Interviewer: What is the target, and where does the binder sit?

Designer: It is a bacterial molybdopterin synthase sulfur carrier subunit. The site spans several strands, their neighbouring loops and part of a helix. Every structure and binding outcome here is computed, not measured.

Interviewer: The target sequence is: MNRTKILFFATLRHQAGVRSTEMDLPEGTTVHQLKQLLIERFPGLDWQVMDHCLASVNQEYCDDETPIPTGAEVAFFPPVSGGSPTIL

The starting antibody Fv is: VH: QVQLVQSGAEVRKPGASVKVSCKASGDISGFYALSWVRQAPGQGLEWMGGIMLGADFTNYAQAFQGRVTITANESTSTAYMELSSLRSEDTAIYYCARFNLQILASDYWGAGTLVTVSS VL: DIQMTQSPSTLSASIGDRVTITCRASEGVSDSLAWYQQKPGKAPKLLIYKASTLESGAPSRFSGSGSGTDFTLTISSLQPDDFATYYCQQGKSINETFGGGTKLEIK

Computed backbone of the complex, before any changes:
Amino acid sequence: MNRTKILFFATLRHQAGVRSTEMDLPEGTTVHQLKQLLIERFPGLDWQVMDHCLASVNQEYCDDETPIPTGAEVAFFPPVSGGSPTIL
Amino acid sequence: QVQLVQSGAEVRKPGASVKVSCKASGDISGFYALSWVRQAPGQGLEWMGGIMLGADFTNYAQAFQGRVTITANESTSTAYMELSSLRSEDTAIYYCARFNLQILASDYWGAGTLVTVSS
Amino acid sequence: DIQMTQSPSTLSASIGDRVTITCRASEGVSDSLAWYQQKPGKAPKLLIYKASTLESGAPSRFSGSGSGTDFTLTISSLQPDDFATYYCQQGKSINETFGGGTKLEIK
Repeated sequence: MNRTKILFFATLRHQAGVRSTEMDLPEGTTVHQLKQLLIERFPGLDWQVMDHCLASVNQEYCDDETPIPTGAEVAFFPPVSGGSPTIL
Repeated sequence: QVQLVQSGAEVRKPGASVKVSCKASGDISGFYALSWVRQAPGQGLEWMGGIMLGADFTNYAQAFQGRVTITANESTSTAYMELSSLRSEDTAIYYCARFNLQILASDYWGAGTLVTVSS
Repeated sequence: DIQMTQSPSTLSASIGDRVTITCRASEGVSDSLAWYQQKPGKAPKLLIYKASTLESGAPSRFSGSGSGTDFTLTISSLQPDDFATYYCQQGKSINETFGGGTKLEIK
């Protein structure tokens, strides 16, 4: 089991109801699989939003196929206005 | 086409603060962060921090943690970088740049704002 | 923060020369490496992104290669417009970092 810290930003905080959480993940869990687990655990999260989120693992940008290393911090940044930030 | 228009040159005394603005215009849609990068005279480029306003996320270089604050006003498409407790070493040109999150590079740059810190 | 080491810091070359500039990351950045050209009094200009993709409008004599930790910018036949300072930048980490720069001077 891999104790992982998960951070939510912007509207994801509202949807999840927390700014952060911790989960014990099976070894080899990918970012994609974590997104699926989070939808199950947090009923307010929307798969359409989560599927299009930008993710980082230990402050490095990553794709959905990225395996989550032991003790990692995973952050999720939601798409805004159709899946992209539209600010400066 | 994206244009980043920065505020004018500033002169400050040591210990003061300065706030530089960067207004974006043109085709400003897309998935990006706004980065602040400075360059002291005769020196290289130094990333200070960036903001993903739609994601409510700001991050700072370790060297500037505690002295720099990056904010934005979405209604005016303007971002701000404030640097406090100024020293003479902070004399530099301060750039804003659009960091394109699809290519992971800064594809548009402002013209820079000269900040001079002198007694 | 990921440290980016550029070499050489200064390079003297003649028009027509083939020039190489290197950039080394302190940890792997995959292909998330950009090159910028900066002329005196001007903002930097994106030249190459994703290690080897030439930005639109950049001259074809510029090429980039590498992945992981070791990267190279090559100018195949140096032209007068190419005398400038060149910077690499890793974009893999949210804390973007630049190399120290390579000033390319006329010999």

Designer: H: and L: mark the binder's heavy and light chains, and target residues have no prefix. Numbering is sequential along each chain.

Interviewer: Each round modifies the best design so far. What does H:Y32V do?

Designer: Predicted binding is essentially unchanged. The pose shifts, but neither tyrosine nor valine at this CDR-H1 position keeps hold of the target.

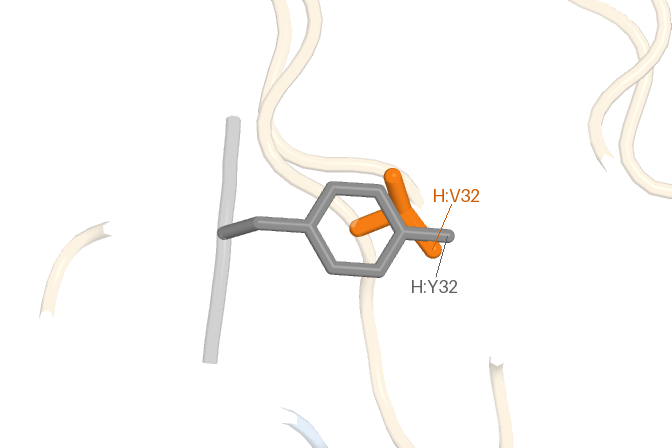
H:Y32V, with the old side chain in gray overlaid on the new in orange; target residues, otherwise blue, are too distant to appear. These views use one predicted model apiece and draw its polar contacts as dashes; some don't hold up in repeat predictions, and the text doesn't count them.

Interviewer: And methionine there, H:Y32M?

Designer: It comes out about level in the prediction. The binder moves again, and methionine also finds no lasting partner.

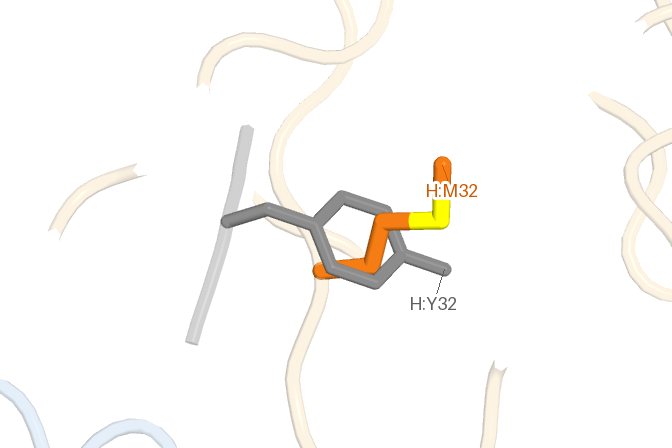
H:Y32M, with the old binder overlaid on the new pose and no target residue near enough to draw.

Interviewer: What about H:G30A with L:I94S?

Designer: Predicted binding is greatly reduced, and the binder cannot be placed reliably. H:Gly30 in CDR-H1 has no stable contact to lose, whereas L:Ile94 in CDR-L3 rests against Gln59 and Tyr61 and shares a backbone hydrogen bond with Gln59. That makes serine the suspect, though this round cannot separate the replacements.

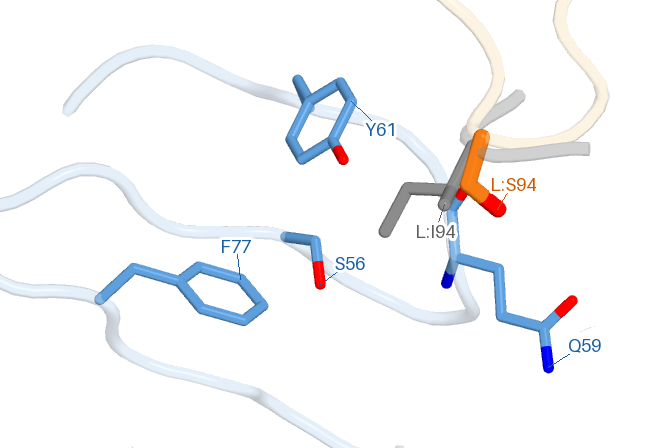
L:I94S beside target Ser56, Gln59, Tyr61 and Phe77.

Interviewer: How does L:S93D fare?

Designer: It is predicted to impair binding. L:Ser93 grazes Gln59, Glu60 and Tyr61, while aspartate brushes only Gln59 and Glu60 in a shifted pose. Charge repulsion is plausible, since Glu60 already has L:Glu27 nearby. A new contact between H:Phe31 and Pro79 does not make up the loss.

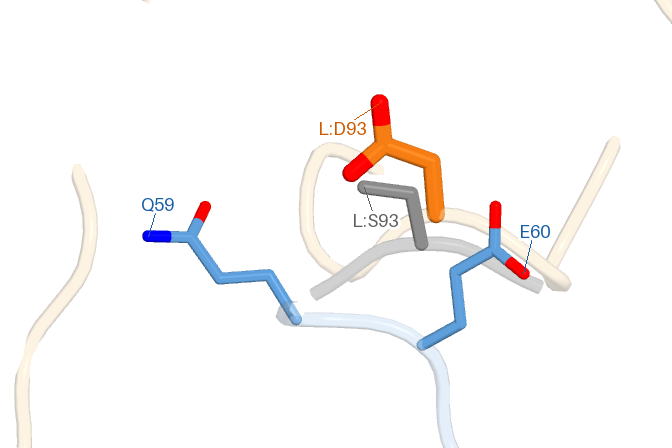
L:S93D beside target Gln59 and Glu60.

Interviewer: And L:I94S alone?

Designer: Predicted affinity is far lower, again without a dependable pose, so this replacement suffices to do the damage. Serine could still form the backbone bond, which suggests that nonpolar bulk against Gln59 and Tyr61 is what goes missing.

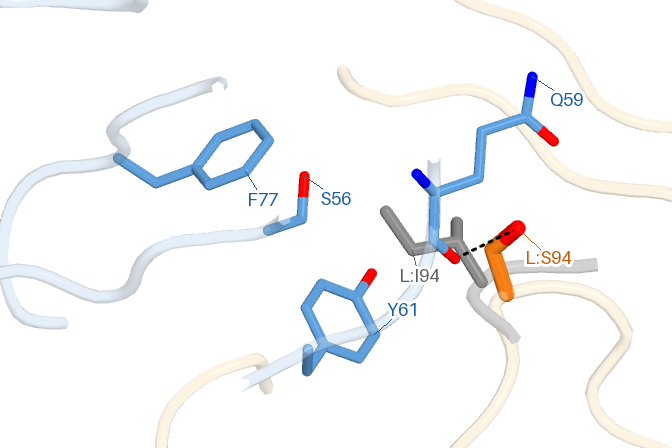
L:I94S with target Ser56, Gln59, Tyr61 and Phe77.

Interviewer: What happens with H:A55S and H:D56G in CDR-H2?

Designer: Predicted binding stays about the same. Serine, like alanine, skims Phe9, Ala10 and Phe77, while glycine gives up the salt bridge from H:Asp56 to Arg13. As the pose shifts, H:Gly30 gains a backbone hydrogen bond with Val80, and H:Phe31 meets Cys53 and Pro79, which may compensate.

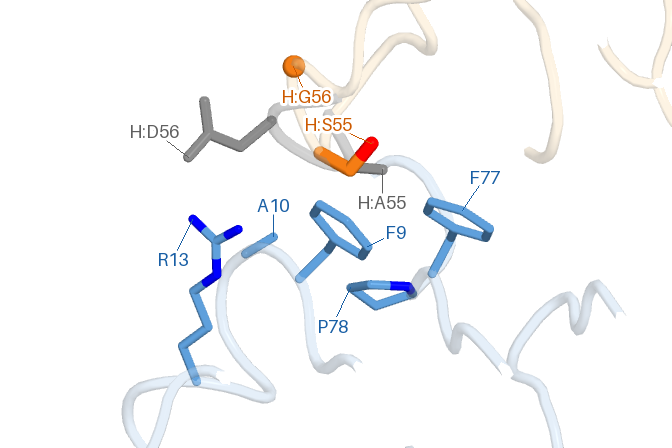
H:A55S and H:D56G near target Phe9, Ala10, Arg13 and Phe77.

Interviewer: What does H:F31M do?

Designer: It leaves predicted affinity roughly where it is. Phenylalanine has no consistent contact in the starting design, whereas the flexible methionine settles against Leu54 and Pro79, and the altered pose lets H:Gly30 bond with the Val80 backbone. The contacts do not explain why no gain follows.

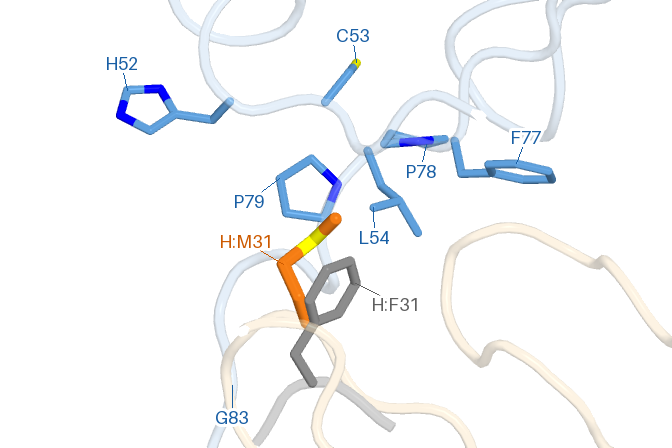
H:F31M among target residues including Cys53, Leu54, Phe77 and Pro79.

Interviewer: And H:L34F?

Designer: The prediction shows no real change in binding. The pose moves, but neither leucine nor the larger ring engages the target steadily from this CDR-H1 position.

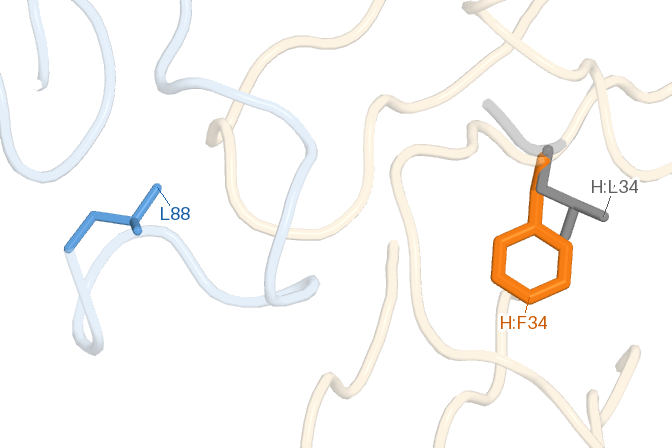
H:L34F with target Leu88.

Interviewer: What about H:I28V?

Designer: Predicted binding is again unchanged. This CDR-H1 isoleucine has no regular partner, and the smaller valine only brushes Pro85 and Thr86, probably too lightly to matter.

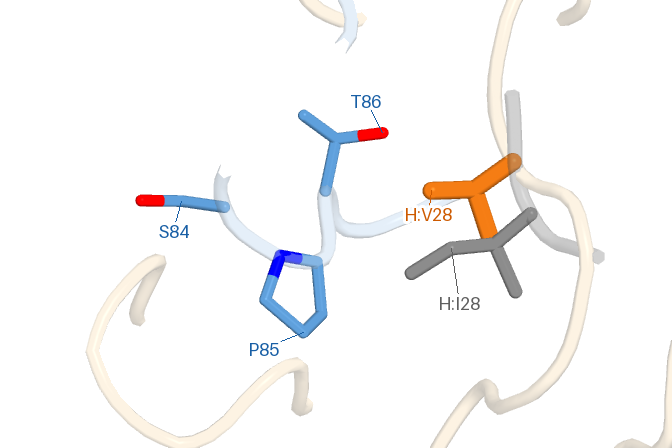
H:I28V near target Ser84, Pro85 and Thr86, with the old binder overlaid on the new pose.

Interviewer: How do H:Y32M and H:G54M do together?

Designer: They roughly tie with the start in the prediction. H:Met32 now leans on Val80, unlike the tyrosine, while H:Met54 in CDR-H2 only grazes Ala10, as glycine does. The starting sequence remains the best design so far.

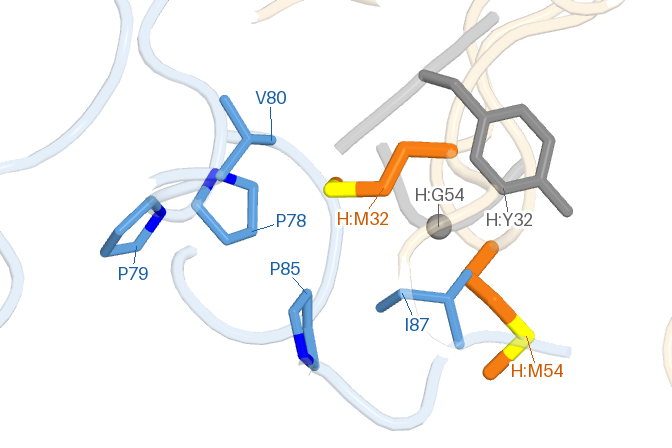
H:Y32M and H:G54M with target Pro78, Pro79, Val80, Pro85 and Ile87, the old binder overlaid on the new pose.

Interviewer: What does H:F57I do?

Designer: Predicted binding is weaker. H:Phe57 in CDR-H2 lies against Phe9 and Phe77, and with isoleucine no trustworthy pose emerges. Both side chains are hydrophobic, so the size or flat face of a ring probably matters against these two aromatic residues.

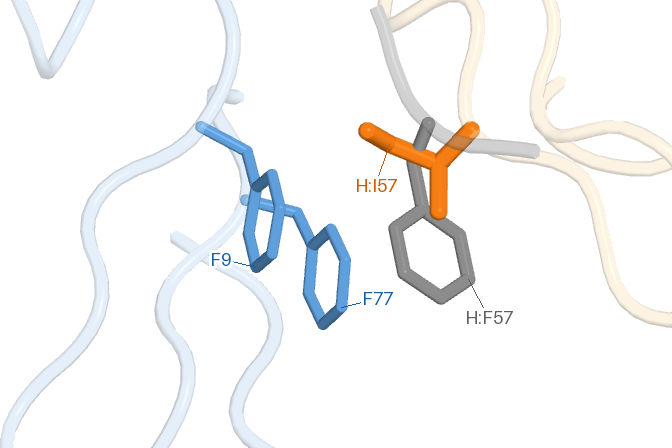
H:F57I beside target Phe9 and Phe77.

Interviewer: And H:G54D with L:I94F?

Designer: Predicted binding is improved, and both replacements are carried forward. In a shifted pose, L:Phe94 keeps isoleucine's backbone bond and its contacts with Gln59 and Tyr61, and also reaches Ser56 and Phe77. H:Asp54, like glycine, only skims Ala10. The broad ring plausibly covers this partly aromatic patch better, but neither replacement is tested alone.

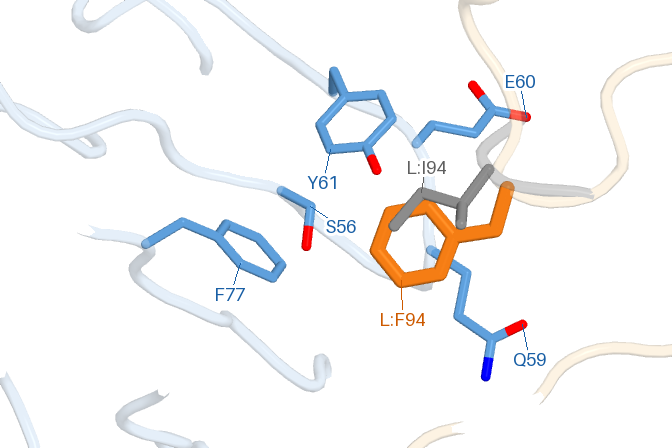
L:I94F with target Ser56, Gln59, Glu60, Tyr61 and Phe77.

Interviewer: How does H:F57Y fare?

Designer: Predicted affinity is higher, making this the best design so far. Phenylalanine, in the preceding design, rests only on Phe9. Tyrosine keeps that contact, adds Leu7 and hydrogen bonds to Gln59 and Glu73. It likely suits the spot by retaining the ring while offering a hydroxyl to polar neighbours. CDR-H3 gains contacts too: H:Phe99 meets Tyr61, H:Leu101 meets Phe77, and H:Gln102 hydrogen bonds to the Val80 backbone.

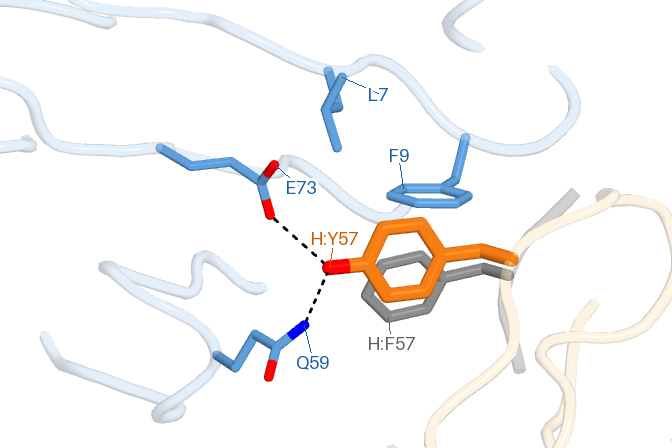
H:F57Y with target Leu7, Phe9, Gln59 and Glu73.

Interviewer: What about H:D56G with H:Y57F?

Designer: The pair comes out behind in the prediction and is dropped. H:Asp56 by now forms salt bridges with both Arg13 and Arg19, and glycine loses them. Phenylalanine keeps Phe9 but gives up Leu7 and both hydrogen bonds, and the pose shifts. Undoing the tyrosine could explain the decline by itself, so the value of the salt bridges stays uncertain.

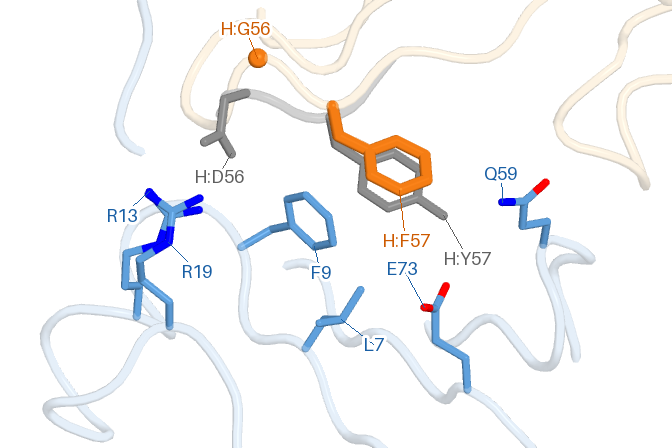
H:Y57F and H:D56G with target Leu7, Phe9, Arg13, Arg19, Gln59 and Glu73.

Interviewer: And H:Y57F with H:Q102I?

Designer: Predicted binding is much weaker. Phenylalanine again retains only Phe9. H:Gln102 lies against Val80 and bonds to its backbone, whereas isoleucine, with no polar side-chain group, makes no lasting contact. The binder moves, and H:Leu101 loses Phe77. The size of the drop suggests that glutamine contributes, although its replacement is never tested alone.

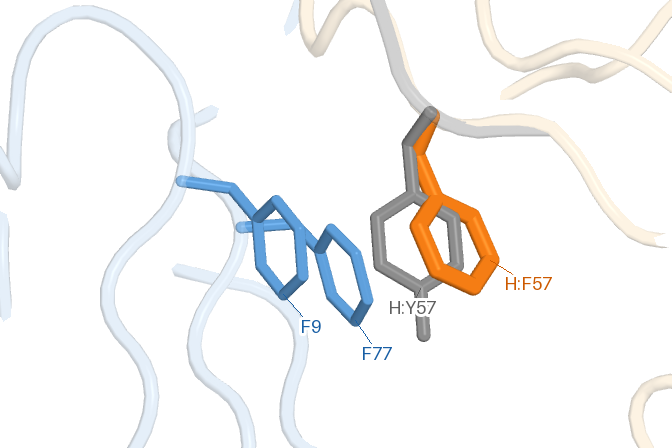
H:Y57F beside target Phe9 and Phe77, with the old binder overlaid on the new pose.

Interviewer: Which design is best overall?

Designer: The one carrying H:G54D, H:F57Y and L:I94F. Its predicted binding is far stronger than that of the start, with moderate confidence in the modelled interface.

Its sequence is: VH: QVQLVQSGAEVRKPGASVKVSCKASGDISGFYALSWVRQAPGQGLEWMGGIMLDADYTNYAQAFQGRVTITANESTSTAYMELSSLRSEDTAIYYCARFNLQILASDYWGAGTLVTVSS VL: DIQMTQSPSTLSASIGDRVTITCRASEGVSDSLAWYQQKPGKAPKLLIYKASTLESGAPSRFSGSGSGTDFTLTISSLQPDDFATYYCQQGKSFNETFGGGTKLEIK

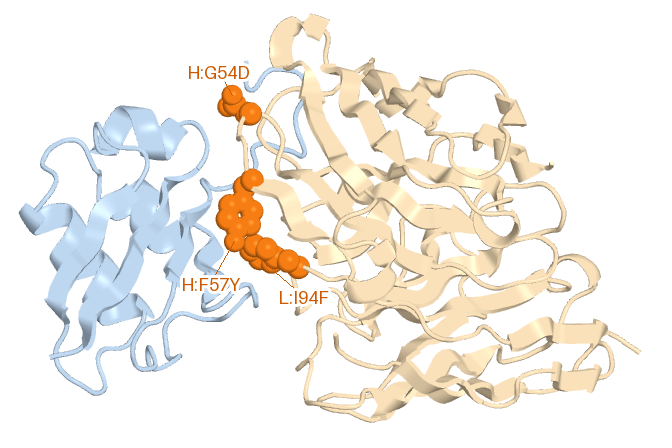
The final complex, with the target in pale blue, the binder in pale orange and the side chains that differ from the start as orange spheres.

Interviewer: So what does this target want from a binder?

Designer: The predictions favor hydrophobic cover over Phe9, Tyr61 and Phe77, with polar bonds around it. The clearest preferences are a large nonpolar side chain at L:94, phenylalanine in the best design, and an aromatic ring at H:57, preferably tyrosine to reach Gln59 and Glu73. H:Phe31, H:Met52, H:Ala55, H:Phe99, H:Leu101 and H:Leu104 complete the modelled cover, while L:Lys92 and L:Phe94 pair their backbones with Tyr61 and Gln59.

With less certainty, the predictions favor keeping H:Gln102 against Val80. H:Asp56 complements Arg13 and Arg19, though it is not shown to be necessary. The replacements at H:28, H:31, H:32 and H:34 make little difference. What the predictions argue against is a small polar residue at L:94, losing the ring at H:57, and a negative charge at L:93 beside Glu60.